# Fitting a nanobody to the strands and helices of a LytTR domain

A binder at this site has to solve several chemical problems at once. Backbone groups need hydrogen-bond partners, acidic and basic side chains lie close together, and the hydrophobic surface is spread over strands, helices and a C-terminal tail. Covering a greasy patch can pay, but burying a polar group without a partner has a cost.

The target is a LytTR family DNA-binding domain-containing protein from Hallella sp., possibly a single domain of it. All structures and binding outcomes here are model predictions, so experiments might show something different.

Target sequence: MVLLSMKKLEERLKPHNFLRIHKSYIINMRHFLEMNRTRVTLDSQVVLPFGDSYREKLNSYITSKLLGR

Starting nanobody: QVQLQESGGGLVQAGGSLRLSCTYSGQTSGILKFGWFRQAPGKERETVATIYAVNDRTQYADAVKGRFTISRDNAKDTVYLEMNSLKPEDTAVYYCASGYLGSPLGRYDNWGQGTQVTVSS

Predicted structure:
């Protein structure tokens, strides 16, 4: 068994449309539905918190997808 | 400050089909989702279908799954609801709505005026 840090896992998954949103969560953005100030909703009604230090990155990612349309 | 305008409602026989359109204009940047809702006389407004702008994921109420399709045409600034195999219980005023990034989860901030759909048996 090889243990990967969240940072290493984040780097490996970033090209595959995954985004780290919390010290403990990396999410597949294909399943992203919506967010408020503290939480994201994924399909199947999964709701996860996101960390304050990840807010700007999450907002930038989402805004770039919306503006590209 | 998003304006939403529905069209395409009308009278249709059971088993028939209808396509609703929702044209959106104004400050459209930051819109995260669009939804179709309906309200029959004496009933609460209910969600029919949702489309999410980041990845075009869709969700449907159980009562319409397999019969209705929500879609979006960004070139025309329009959201559609294709309604097939219509039943009398689909009779309602249908509303288009949009929600912004950062609003409370599940909240829709802007609503159209509604369009009547009547399905006769």
């Amino acid at each position: 068994m090889v243990l990967l840090s969240m940072k290493k896992l984040e780097e490996r998954l970033k090209p595959h449309n995954f985004l780290r949103i919390h010290k403990s969560y990396i999410i597949n953005m294909r399943h992203f539905l919506e967010m408020n100030r503290t939480r994201v909703t994924l399909d199947s009604q999964v709701v996860l918190p996101f960390g304050d230090s990840y807010r700007e990155k999450l907002n930038s990612y989402i805004t770039s997808k919306l503006l590209g349309r | 400050q998003v304006q939403l305008q529905e069209s395409g409602g009308g009278l249709v026989q059971a088993g028939g089909s209808l396509r609703l359109s929702c044209t959106y204009s104004g400050q459209t940047s930051g819109i995260l989702k669009f939804g179709w809702f309906r309200q029959a006389p004496g009933k609460e407004r209910e969600t029919v279908a949702t489309i999410y702008a980041v990845n075009d994921r869709t969700q449907y109420a159980d009562a319409v799954k397999g019969r209705f399709t929500i879609s979006r045409d960004n070139a025309k600034d329009t959201v559609y609801l294709e309604m097939n195999s219509l039943k009398p219980e689909d009779t309602a005023v249908y509303y288009c709505a949009s929600g912004y990034l950062g609003s409370p989860l599940g909240r829709y901030d802007n609503w159209g005026q509604g369009t009547q759909v009547t399905v006769s048996s």

Numbering runs sequentially along each chain, without an antibody scheme. Every mutation is in the binder, and each design is built on and compared with the current lead, initially the starting nanobody.

At the outset, the binder's CDR1 and CDR3 meet the target's strand around E34 and M35. CDR2 reaches the target's helix end at M29 to H31, and D43 in a loop.

## L32→I + K33→Y + R57→F

With L32→I + K33→Y + R57→F, the binder's predicted hold on the target is far looser. In the current lead, CDR1's L32 packs against target E34, and K33 forms a salt bridge with it. CDR2's R57 hydrogen-bonds to target H31 and the R30 backbone, rests on L33 and pairs with D43.

The model cannot place the mutant reliably. Aromatic rings cannot replace either salt bridge, a likely cost, though the three mutations are not separated.

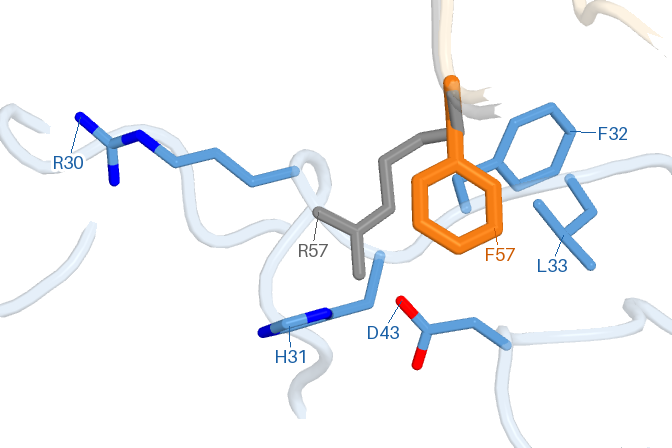
R57→F overlaid on the earlier pose near target R30, H31 and D43, with the old side chain gray, the new one orange and target residues blue. Throughout, dashed lines are the polar contacts of just the one model drawn; a bond that most other predictions lack is treated as absent in the text.

## L105→F

With L105→F included, the binder is expected to outbind the current lead. The leucine, in CDR3, covers target E34, M35 and N36. Phenylalanine keeps these and extends to R39, V40 and T41, probably because a broad ring lies well across strand residues.

Elsewhere, binder L32 gains target F32, and binder D77 pairs with target R69. This design becomes the current lead.

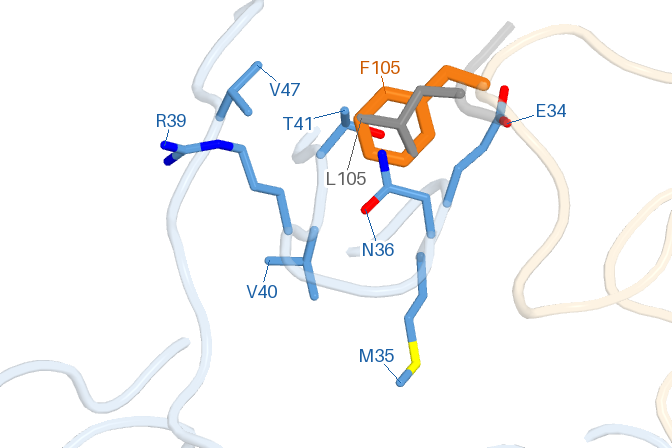
L105→F beside target E34, M35, N36, R39, V40 and T41.

## G102→L + S103→Y + F105→L

Upon G102→L + S103→Y + F105→L, the complex is predicted to form less readily. Binder G102 in CDR3 makes a backbone-to-backbone hydrogen bond with target M35, which the leucine loses in exchange for glancing contacts. Tyrosine at 103 only brushes target M35 and N36, as serine does.

Leucine at 105 shrinks back to target E34 and M35. Giving up the ring's reach probably accounts for part of the decline.

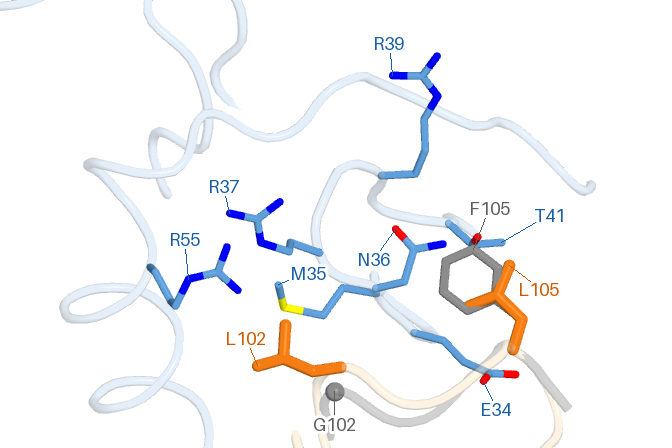
F105→L and G102→L near target M35, N36, R37, R39 and T41.

## I31→E + V54→R + G102→N

In terms of predicted binding, I31→E + V54→R + G102→N is a step backward. CDR2's V54 nestles against target F32, I62 and K65, whereas arginine only grazes Y61. A long, charged side chain seems ill suited to a mostly greasy spot beside a lysine.

CDR1 position 31 stays peripheral, and N102 swaps the backbone bond with target M35 for packing and a hydrogen bond to N59. The pose shifts and binder L32 and K33 lose their packing on target E34, which blurs the cause.

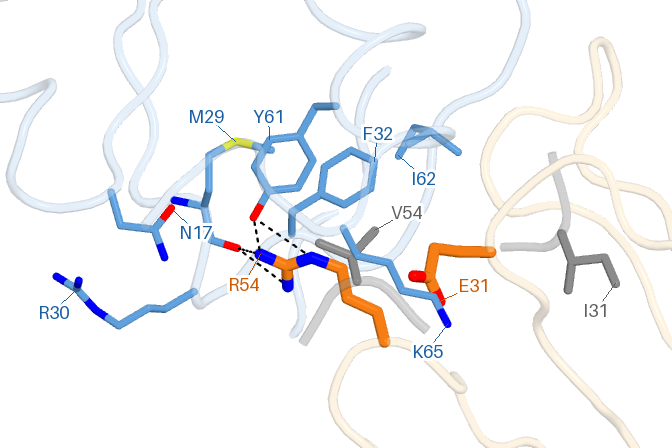
V54→R and I31→E near target F32, Y61, I62 and K65.

## F105→Q

F105→Q loosens the binder's modelled grip. The ring's spread from target E34 to T41 gives way to an uncertain pose. Although this patch contains many polar residues, their carbon atoms apparently favor a flat hydrophobic cover over a flexible amide.

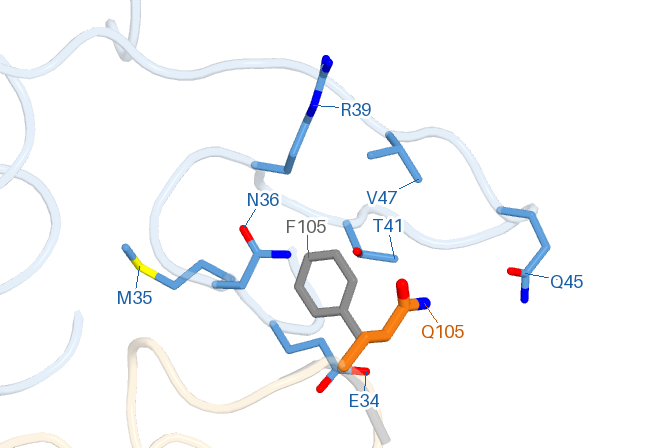
F105→Q near target E34, M35, N36, R39 and T41.

## L32→Y + K33→A

A binder carrying L32→Y + K33→A is expected to underperform the current lead. Binder L32 sits against target F32 and E34, while K33 supplies the salt bridge to E34. Alanine removes that charge and tyrosine may crowd the strand, but with no dependable pose, either could be responsible.

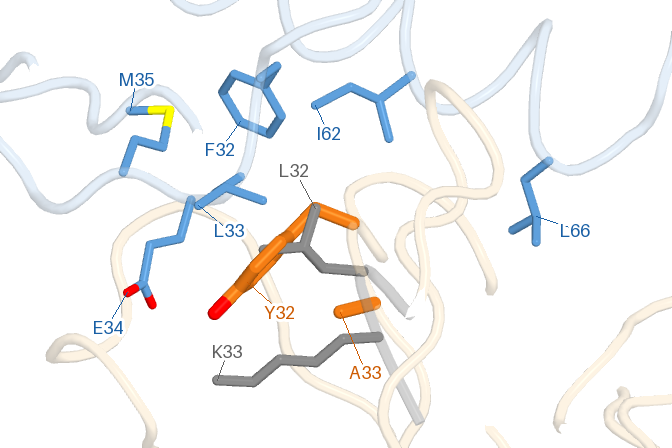
L32→Y and K33→A around target F32, L33 and E34.

## I31→W + V54→E + R57→H

After I31→W + V54→E + R57→H, the modelled complex forms far less readily, and its geometry is uncertain. Tryptophan adds bulk where binder I31 only skims target L66, and glutamate brings charge to the valine's spot by target F32 and I62. Histidine is shorter than arginine and mostly neutral, so it is unlikely to preserve the salt bridge to target D43.

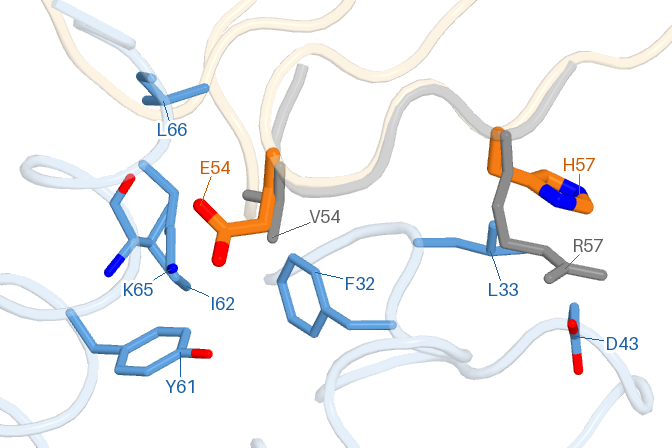
R57→H and V54→E overlaid on the earlier pose near target F32, D43, I62 and K65.

## K33→L

Judged by predicted binding, K33→L falls behind the current lead. The lysine both packs against target E34 and pairs with its carboxylate. Leucine could supply only the packing, and the model finds no reliable placement for it. Because this mutation comes alone, it is good evidence that the lysine matters, probably through its charge.

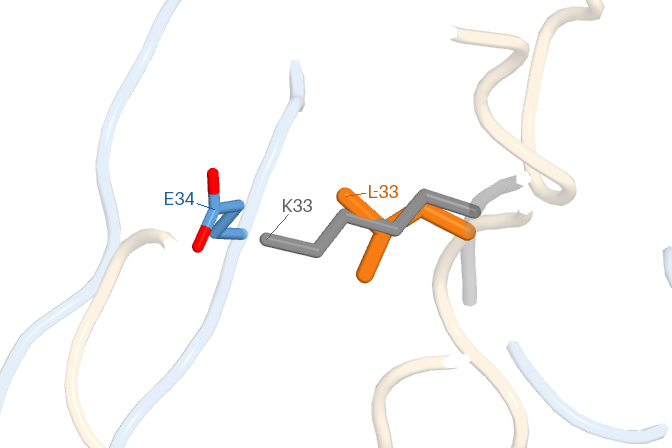
K33→L beside target E34.

## N55→D + R57→W

N55→D + R57→W leaves the computed hold far looser, with no trustworthy pose. CDR2's N55 hydrogen-bonds to the backbone of target M29, R30 and F32, where a helix ends. Aspartate has nearly the same shape but cannot donate hydrogen bonds to carbonyls. Tryptophan also removes the binder's charged partner for target D43, so both mutations plausibly hurt.

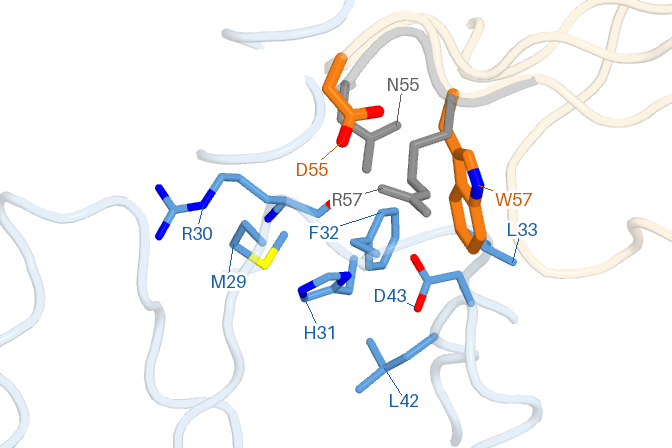
R57→W and N55→D overlaid on the earlier pose near target M29, R30, F32 and D43.

## N55→I + G106→A

As long as N55→I + G106→A is included, the binder is predicted to trail the current lead. Isoleucine cannot make the asparagine's hydrogen bonds to the target backbone. CDR3's G106 bonds through its own backbone to target E34, and an added methyl group might disturb that fit. The pose is too uncertain to tell these effects apart.

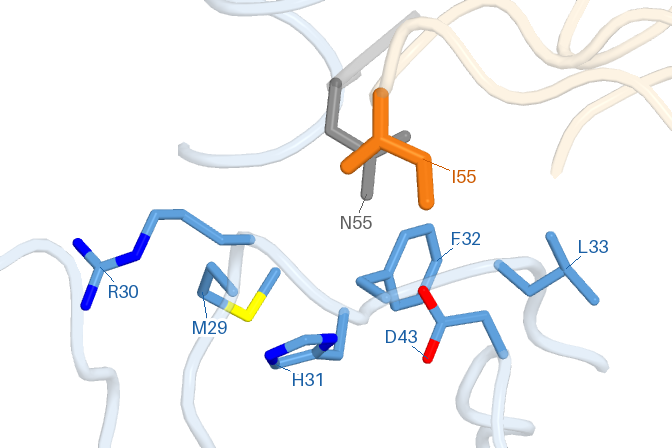
N55→I beside target M29, R30, H31 and F32.

## L101→I + R107→E

Upon L101→I + R107→E, the complex is predicted to form far more readily. CDR3's L101 packs against target I62, while isoleucine reaches M35 and N59 as well. Binder Y24 and F34 also settle onto target L66, and binder G30 gains a backbone hydrogen bond to T63, although a few contacts, including the D77 bridge to target R69, disappear.

Neither residue at 107 touches the target steadily. Isoleucine's earlier branching may fit better, but the charge reversal could help indirectly, so the credit stays with the pair. Both carry forward in the new current lead.

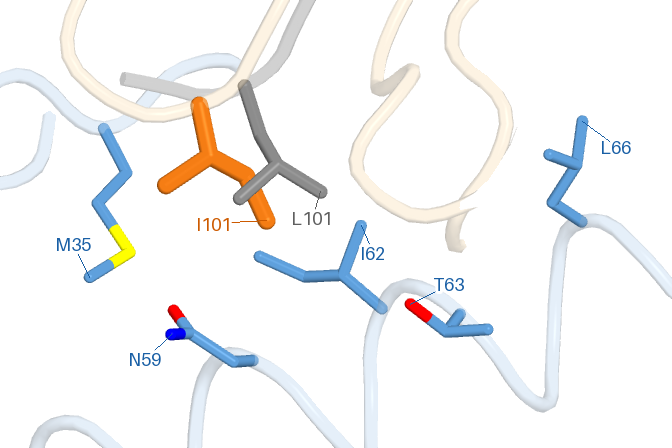
L101→I near target M35, N59 and I62.

## L32→I + P104→S

For predicted binding, L32→I + P104→S is a large step backward. Binder position 32 trades target M35 for F32 and I62 while keeping E34. CDR3 position 104 hardly meets target E34 as either residue. These contacts do not explain so large a drop, though losing proline might leave the loop too flexible.

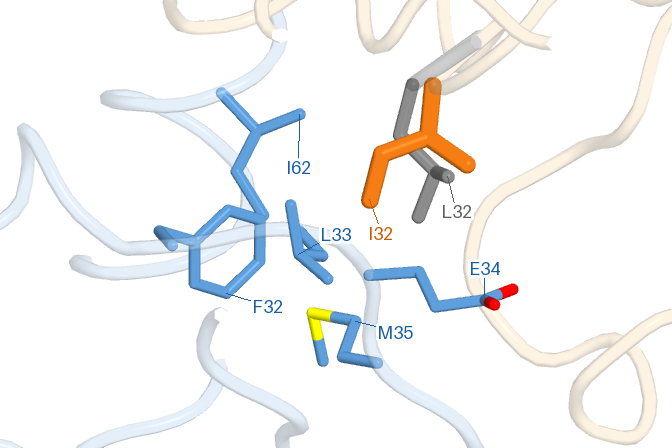
L32→I among target F32, E34, M35 and I62.

## Y52→D + N55→R + S103→V

With Y52→D + N55→R + S103→V, the modelled grip is much looser. CDR2's Y52 lies on target L33 and E34, while aspartate makes no lasting contact and may be repelled by E34. Valine at 103 loses the serine's faint contacts.

Binder R55 keeps backbone bonds to target R30 and F32 and adds a salt bridge to D43, but loses M29. The pose shifts, drawing binder L32 off target E34. The new salt bridge evidently does not offset the combined losses.

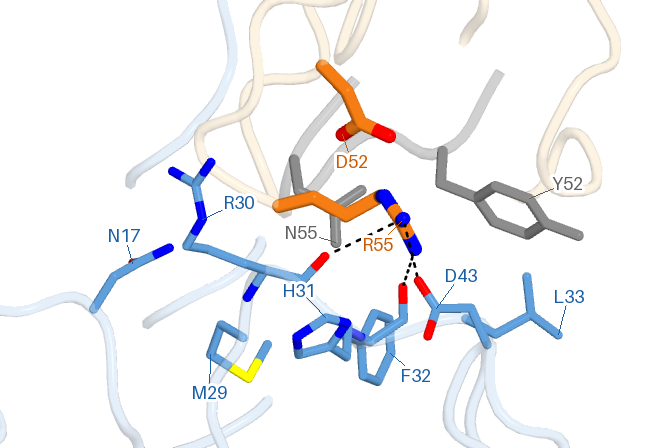
N55→R and Y52→D near target M29, R30, F32, L33 and D43.

## L32→I + I101→L

With L32→I + I101→L in place, the binder is expected to underperform the current lead. Binder position 32 exchanges target M35 for L66, and position 101 keeps target M35 and I62 but loses N59. The contacts of binder Y24, G30 and F34 with target T63 and L66 vanish too. This fits a preference for isoleucine at 101, although L32→I confounds the comparison.

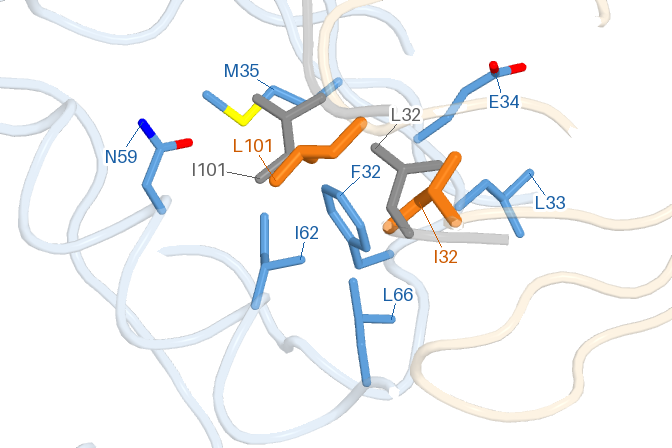
L32→I and I101→L near target E34, M35, N59, I62 and L66.

## G102→Y

After G102→Y, the computed complex forms less readily. Tyrosine preserves the backbone bond to target M35 and adds packing against target M35, R37 and R55. The contacts give no clear reason for the decline, a reminder that touching more of the target need not help.

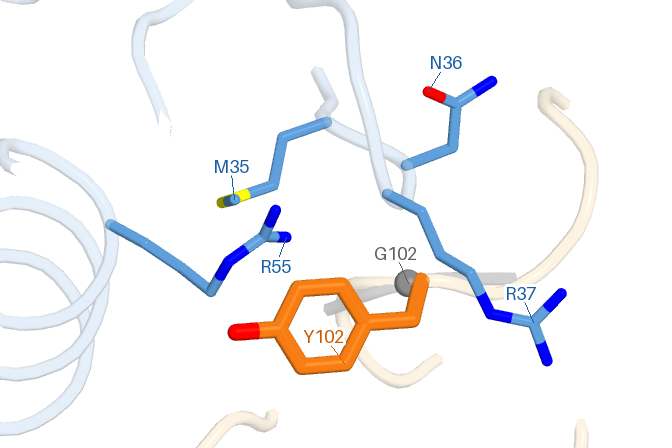
G102→Y beside target M35, N36, R37 and R55.

## G30→S + A53→L + G102→Y

In terms of predicted binding, G30→S + A53→L + G102→Y is an improvement. Binder Y102 again keeps the backbone bond to target M35, but now packs on M35, N36 and R37 and hydrogen-bonds to N59.

Serine at CDR1 position 30 gives up the bond to target T63. In CDR2, A53 rests on target L66, whereas L53 meets L67, joined by binder Y24 and I31 in a hydrophobic cluster. Since tyrosine alone is unfavorable, the gain appears to need one or both companion mutations. This design becomes the current lead.

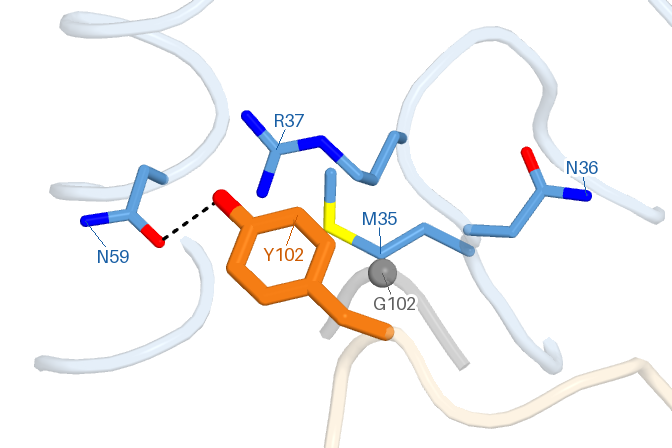
G102→Y beside target M35, N36, R37 and N59.

## K33→H + N55→F + Y102→Q

K33→H + N55→F + Y102→Q makes the predicted hold far looser, and the model cannot settle on a pose. Histidine is a poor substitute in the salt bridge to target E34, phenylalanine cannot hydrogen-bond at the target's helix end, and glutamine lacks the ring that covers target M35 to R37. Any of these could contribute.

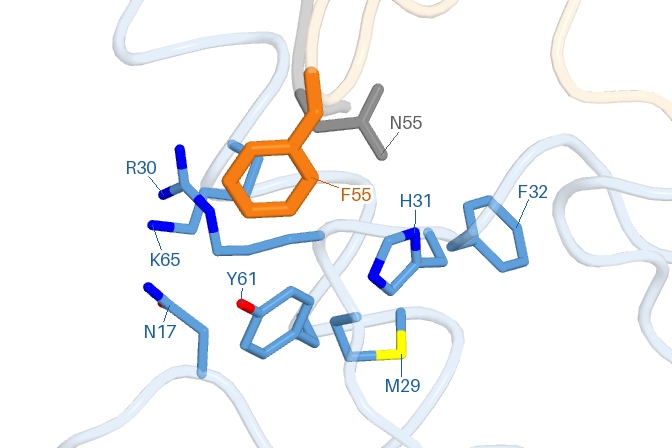
N55→F near target M29, R30, H31 and F32.

## K33→R + Y52→K + R57→E

A binder with K33→R + Y52→K + R57→E is expected to fall far short of the current lead. Lysine removes the ring lying on target L33 and E34, and glutamate turns the attraction to target D43 into a likely repulsion. Arginine at 33 retains the positive charge, but with no reliable pose and these companions, its own merit is unknown.

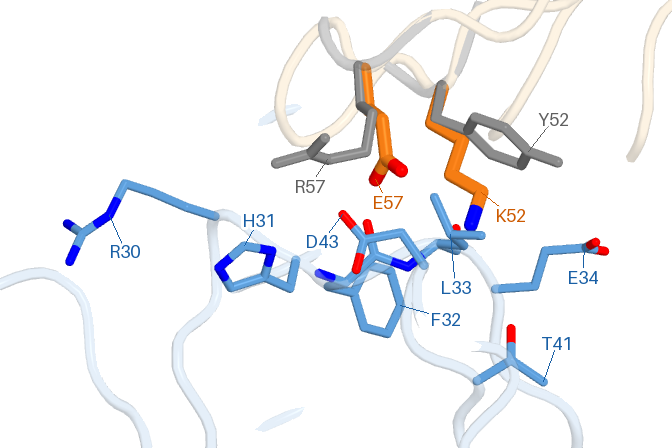
R57→E and Y52→K overlaid on the earlier pose near target R30, L33, E34 and D43.

## What this target wants from a binder

The best design carries G30→S + A53→L + L101→I + G102→Y + L105→F + R107→E. It is predicted to bind far better than the starting nanobody, with a confidently modelled interface.

Final sequence: QVQLQESGGGLVQAGGSLRLSCTYSGQTSSILKFGWFRQAPGKERETVATIYLVNDRTQYADAVKGRFTISRDNAKDTVYLEMNSLKPEDTAVYYCASGYIYSPFGEYDNWGQGTQVTVSS

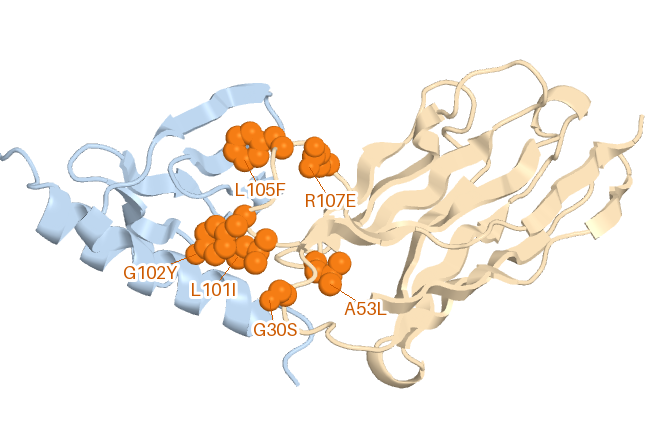
The whole final complex, with the target pale blue, the binder pale orange and side chains that differ from the start as orange spheres.

The predictions favor keeping the binder's polar anchors: positive K33 against target E34, the small amide of N55 at the target's helix end, and long, positive R57 reaching target H31 and D43. Every design that alters one fares worse, although only K33 is tested alone. Backbone bonds from binder positions 102 and 106 to target M35 and E34 complete this network.

Around it, they favor closely fitted hydrophobic side chains. The clearest case is an aromatic ring at binder position 105, spanning the target's strands. Binder I101 covers target M35 and I62, L32 and Y52 lie against target E34, V54 meets target F32 and I62, and L53 joins the cluster on target L67. Tyrosine at 102 is favored only alongside the mutations at 30 and 53, and E107 only has support as part of a pair.

The predictions argue against stripping the anchors of their charge or hydrogen-bond donors, placing charges at binder positions 52 or 54, and making position 105 smaller or polar, though much of this evidence comes from combined mutations.